This site on an Invasion protein B family member from an unclassified Pseudomonas poses a mixed chemical problem. Helices rich in alanine and other aliphatic residues lie beside strands bearing both polar and nonpolar groups. A binder must fit the greasy surface while compensating any polar group that it takes out of water.

Target sequence, possibly one domain of the protein: MNVIDIADLTRRALSVLGCNESLVGSFDGHSTIELELLNLPSLNVERVEDDVWLWSQLPHCSALQVENHAAPLLAFLIETASVAQGAQMQLADINGRIELRTLLGPSTLHDEYRFGQALEAFYTGLETVNGILS

Starting minibinder, 77 residues long: SRPIGVKKEKVSEDSDEFYYRVYALGKFPNGLLLLYPTEPMDEDELEAYLEEYGASLEDLEELDEDEEGVAVIEVDN

All structures and effects described here are model predictions, untested in the laboratory. Target residues are labelled as such; all others belong to the binder.

## Step 1: Positions 4 and 32

Replacing Ile4 with Lys and Leu32 with Ile gives a large predicted loss against the start. Ile4, in the first strand, grazes target Leu74, while Leu32, in the third, rests on target Gln90 and Ala92. The variant cannot be placed reliably. Charge near leucine or altered branching could be responsible.

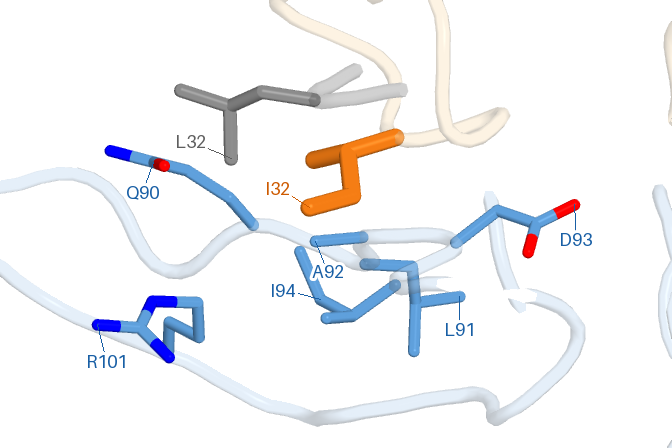
Leu32 to Ile on the earlier pose near target Gln90 and Ala92, with the old side chain gray, the new orange and target residues blue. Only one of the repeated predictions is pictured each time, with dashes for its possible hydrogen bonds; only those that persist from model to model count as bonds in the text.

## Step 2: Positions 21 and 23

With Arg21 to Pro and Tyr23 to Phe, predicted affinity falls sharply. The original second-strand residues lie against target Val83 and Ile78, respectively, and no dependable pose emerges without them. Proline may disrupt the strand, although the missing tyrosine hydroxyl could also matter.

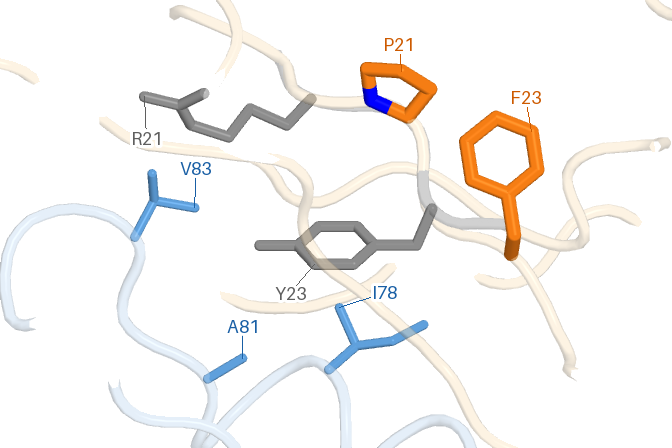
Arg21 to Pro and Tyr23 to Phe on the earlier pose, near target Ile78 and Val83.

## Step 3: Positions 35 and 72

Leu35 to Trp with Val72 to Phe is predicted to destabilize the complex greatly. Loop residue Leu35 contacts target Leu77, Ile78 and Gln88, and fourth-strand Val72 meets target Ala71, Leu74 and Ala75. Aromatic rings may overfill these spaces, but their placement is uncertain.

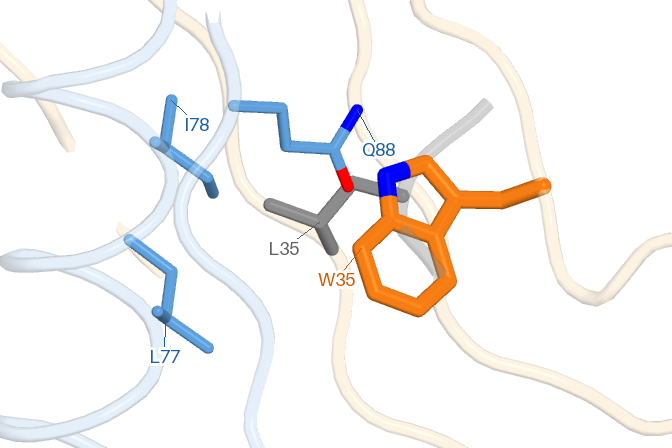
Leu35 to Trp on the earlier pose, near target Leu77, Ile78 and Gln88.

## Step 4: Positions 5 and 30

Gly5 to Phe and Asn30 to Arg bring a large predicted loss. First-strand Gly5 brushes target Ile78, and loop residue Asn30 skims target Asp93 and Ile94. The new arrangement is unresolved; perhaps these light contacts leave little room for bulk.

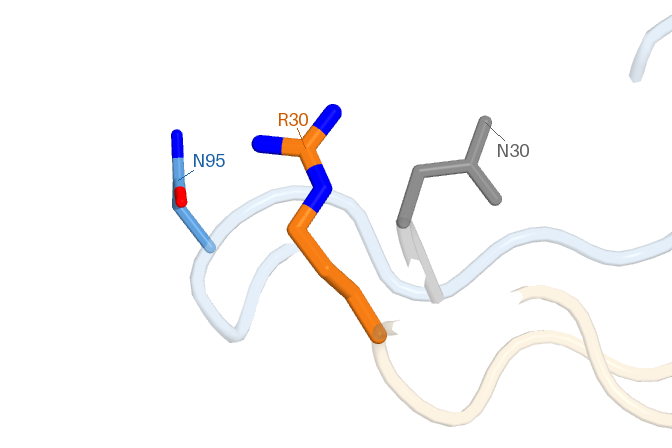
Asn30 to Arg on the earlier pose, near target Asn95.

## Step 5: Positions 31 and 70

After Gly31 to Tyr and Val70 to His, predicted affinity falls steeply. Gly31, in a loop, makes a backbone hydrogen bond with target Asp93; fourth-strand Val70 sits against target Ala75, Ile78 and Glu79. No trustworthy pose results. Tyrosine may restrict the loop, or polar histidine may fit the helix poorly.

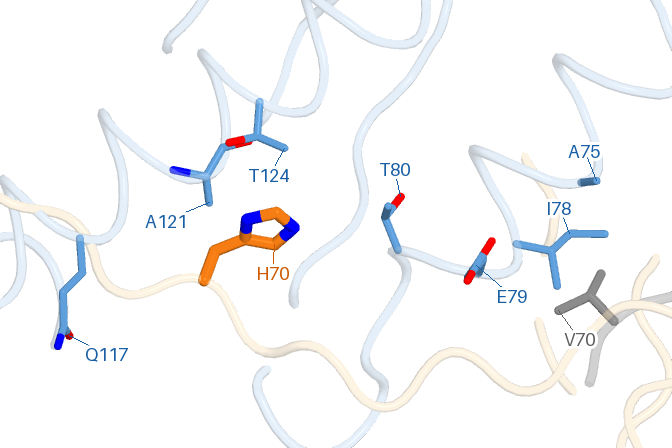
Val70 to His on the earlier pose, near target Ala75, Ile78 and Glu79.

## Step 6: Positions 32 and 33

Leu32 to Tyr with Leu33 to Ala leaves predicted affinity about level, and is not kept. The binder docks differently: the leucines lie along target Gln90 to Ala92, whereas Tyr32 pairs its backbone with target Leu38 and Ala33 grazes target Glu36 and Leu37. The tie therefore says little about fit at the original site.

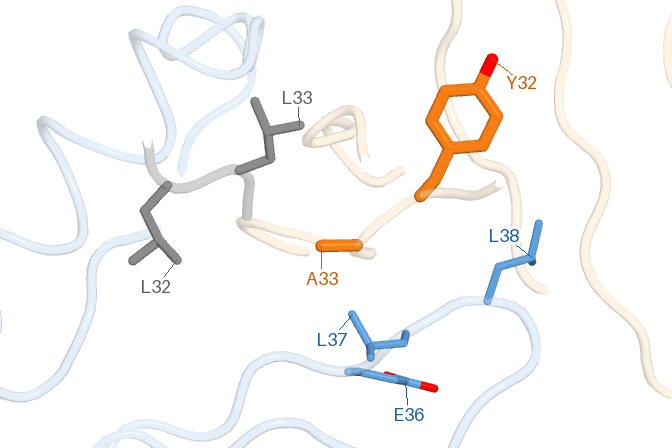
Leu32 to Tyr and Leu33 to Ala near target Glu36, Leu37 and Leu38, with the old binder laid onto the new pose.

## Step 7: Positions 4 and 32

Ile4 to Arg plus Leu32 to Gln produces a large predicted loss. Polar groups replace hydrocarbon beside target Leu74 and Ala92, and the model cannot settle on a pose. As in step 1, positive charge at position 4 is a suspect, but is not isolated.

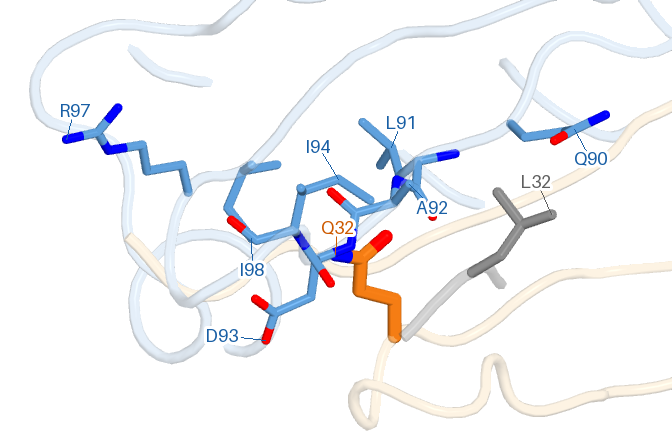
Leu32 to Gln on the earlier pose, near target Gln90 and Ala92.

## Step 8: Positions 23 and 33

Tyr23 to Met and Leu33 to Ile are predicted to destabilize the complex severely. Methionine removes the ring lying on target Ile78, and isoleucine moves a branch toward the backbone near target Gln90 and Leu91. Without a credible pose, either shape change could be the cause.

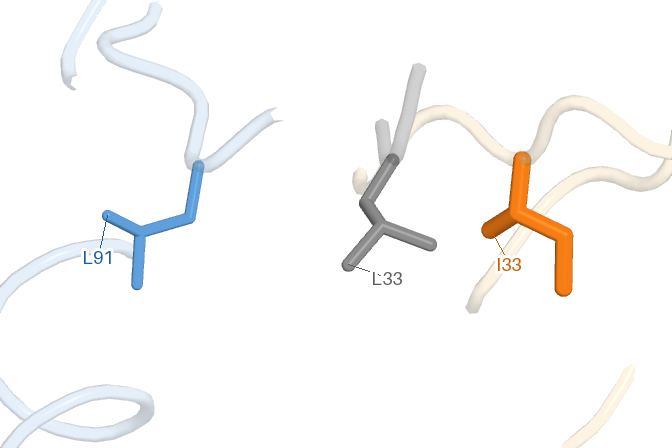
Leu33 to Ile on the earlier pose, near target Leu91.

## Step 9: Positions 5 and 30

With Gly5 to His and Asn30 to Val, predicted affinity falls a long way. The new contacts cannot be assigned. As in step 4, a ring replaces glycine beside target Ile78, suggesting crowding, though both variants also lose the asparagine near target Asp93.

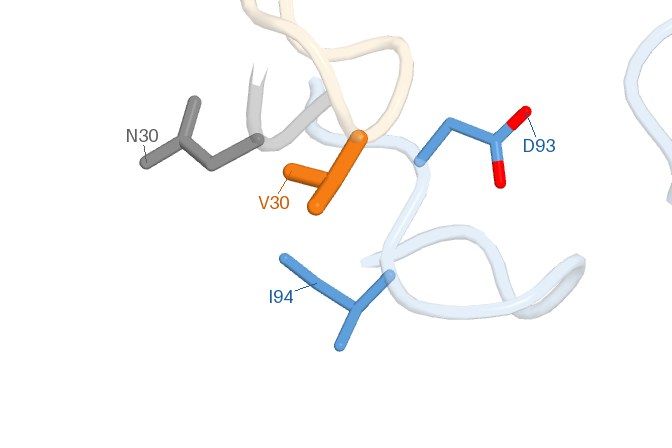
Asn30 to Val on the earlier pose, near target Asp93 and Ile94.

## Step 10: Positions 23 and 33

Tyr23 to Lys with Leu33 to Pro gives a large predicted loss, so the start remains the best design so far. Lysine brings charge toward target Ile78, and proline removes a backbone hydrogen-bond donor near target Leu91. Both are plausible liabilities, but the pose is too uncertain to tell.

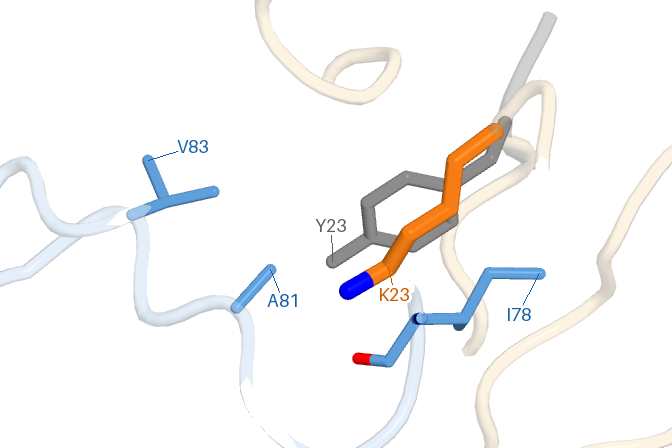
Tyr23 to Lys on the earlier pose, near target Ile78, Ala81 and Val83.

## Step 11: Positions 63 and 72

Leu63 to Phe with Val72 to Ile yields a predicted gain, and both are carried forward. Loop position 63 has no lasting target contact before or after. Ile72 retains valine's partners, target Ala71, Leu74 and Ala75.

The binder shifts, bringing Pro3 against target Ala70 and Ala71, while Lys7 loses its hydrogen bonds to the backbone of target Ile78 and Glu79. Broader nonpolar packing may outweigh those bonds, though neither replacement can be credited alone.

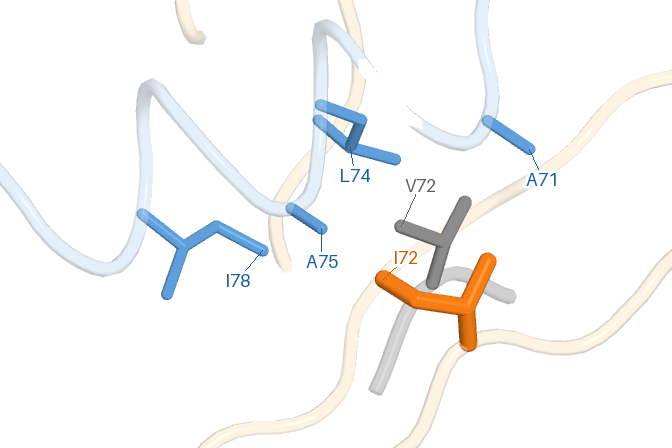
Val72 to Ile near target Ala71, Leu74 and Ala75.

## Step 12: Positions 32, 33 and 36

Leu32 to Ala, Leu33 to Asn and Tyr36 to Glu are together predicted to stabilize the complex, and all are kept. Position 32 trades packing on target Ala92 for backbone pairing with target Leu91, previously supplied by Leu33. Asn33 gives up packing on target Val66 and Leu91, but meets target Gln90 and hydrogen-bonds to the target Leu91 backbone. Loop position 36 makes no steady contact either way.

As the pose shifts, Leu34 moves onto target Leu77 and Ile78 and Leu25 reaches target Ala70, while Gly31 releases target Asp93 and Leu35 leaves target Leu77. The strand may simply sit better in this alignment.

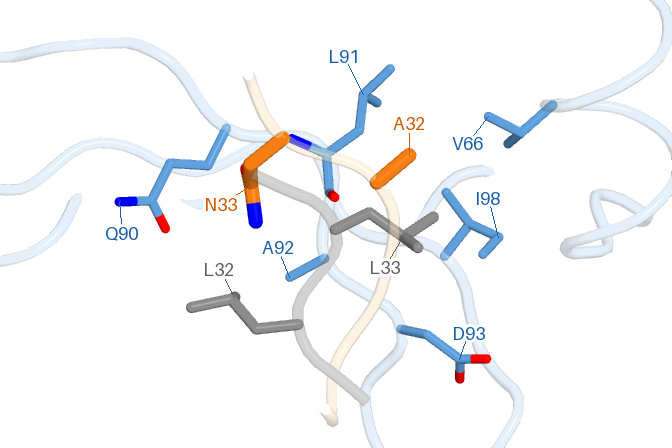
Leu32 to Ala and Leu33 to Asn near target Val66, Gln90, Leu91 and Ala92.

## Step 13: Positions 27 and 72

Lys27 to Pro with Ile72 to Val makes little predicted difference against the best design so far, and neither is adopted. Loop position 27 stays out of steady contact, Val72 reaches the same target residues as isoleucine, and Asn33 slips off target Gln90. Isoleucine's extra carbon appears dispensable here.

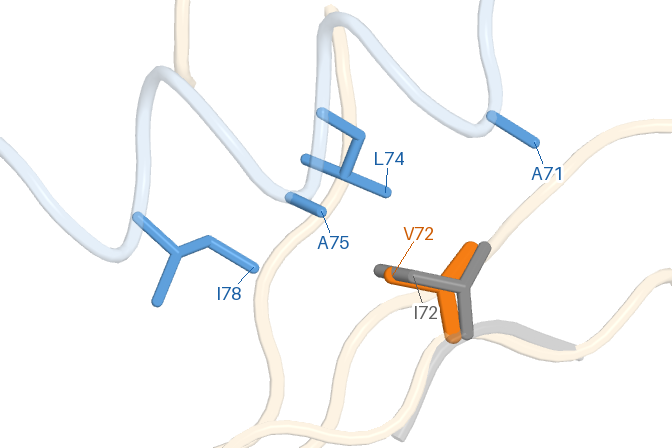
Ile72 to Val near target Ala71, Leu74 and Ala75.

## Step 14: Positions 3 and 72

With Pro3 to Phe and Ile72 to Val, predicted affinity holds roughly steady, and the pair is set aside. In the first strand, Phe3 keeps target Ala70 and Ala71 but loses proline's contact with target Leu74. Position 72 keeps its partners, and Val70 gains target Glu79, possibly compensating.

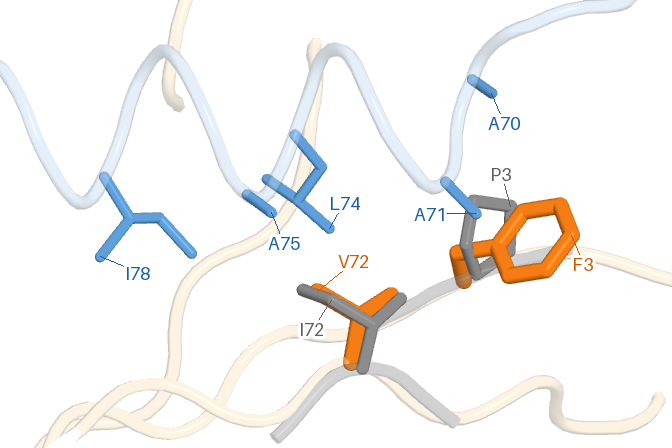
Pro3 to Phe and Ile72 to Val near target Ala70, Ala71 and Leu74.

## Step 15: Positions 3 and 27

Pro3 to Leu with Lys27 to Pro gives a predicted loss and is dropped. As in step 14, position 3 loses target Leu74 and Val70 gains target Glu79, so those changes hardly explain it. Here Leu25 also leaves target Ala70, perhaps because Pro27, itself without steady contact, reshapes the loop when combined with Leu3.

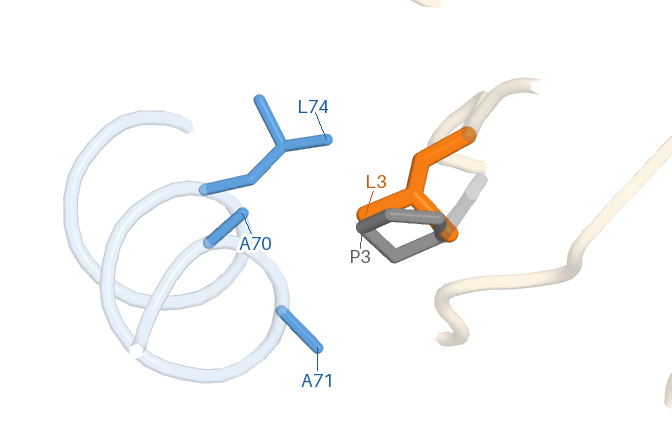
Pro3 to Leu near target Ala70, Ala71 and Leu74.

## Step 16: Positions 29 and 51

After Pro29 to Ala and Glu51 to Lys, predicted affinity rises, and both are retained. Pro29 only skims target Asp93, whereas Ala29 forms a backbone hydrogen bond with it. Phe28 gains target Ala92 as Asn33 loses target Gln90. Alanine's backbone NH and greater freedom plausibly help this loop, although Lys51, on a helix outside the interface, may contribute through charge.

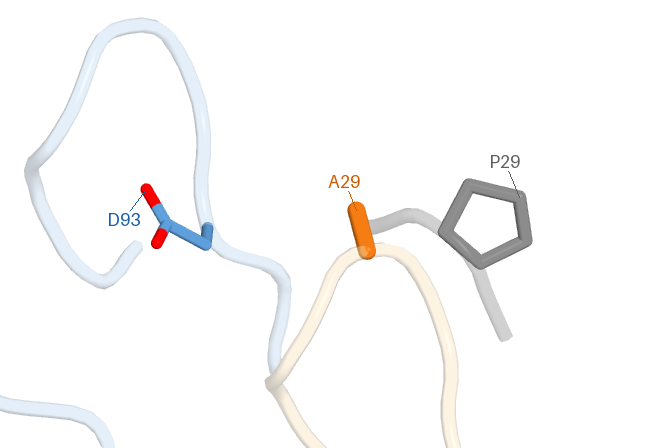
Pro29 to Ala near target Asp93.

## Step 17: Positions 62 and 63

Glu62 to Asp with Phe63 to Leu brings a predicted gain, and both are kept. The pair shortens an acidic side chain and restores the original leucine. Neither loop position touches the target steadily before or after, so contacts do not explain the result.

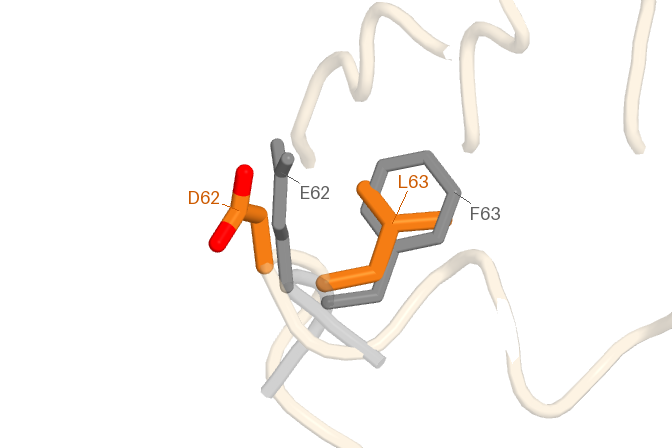
Glu62 to Asp and Phe63 to Leu, with no target residue close enough to draw.

## What the predictions favor

The best design overall comes from step 17, with a confidently modelled interface and a large predicted gain over the start. It carries the new residues Ala29, Ala32, Asn33, Glu36, Lys51, Asp62 and Ile72.

Final sequence: SRPIGVKKEKVSEDSDEFYYRVYALGKFANGANLLEPTEPMDEDELEAYLKEYGASLEDLEDLDEDEEGVAIIEVDN

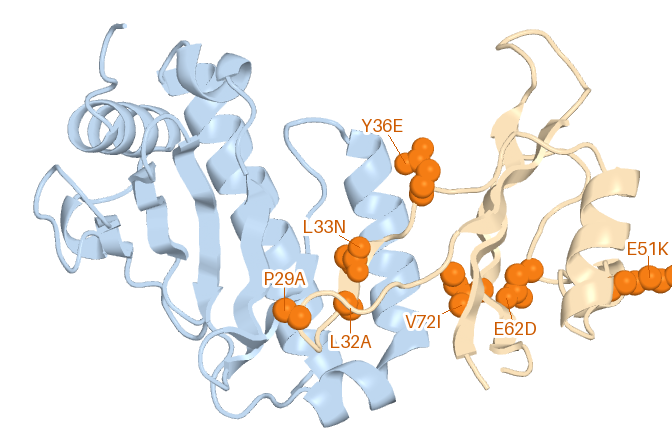
The final complex, with the target pale blue, the binder pale orange and side chains that differ from the start as orange spheres.

The predictions favor nonpolar cover along the target helix. Pro3, Leu25 and Ile72 gather around target Leu74 and its neighboring alanines, with valine apparently acceptable at 72. The Tyr23 ring and the aliphatic Leu34 and Val70 cover target Ile78.

Along the target strand, they favor small residues with available backbones: Ala32 pairs with target Leu91 and Ala29 with target Asp93, while Phe28 covers target Gln90 and Ala92.

The warnings come from combined replacements and remain tentative. The predictions disfavor rings at 5, 70 and 72, tryptophan at 35, positive charge at 4, proline at 21 or 33, and replacing Tyr23.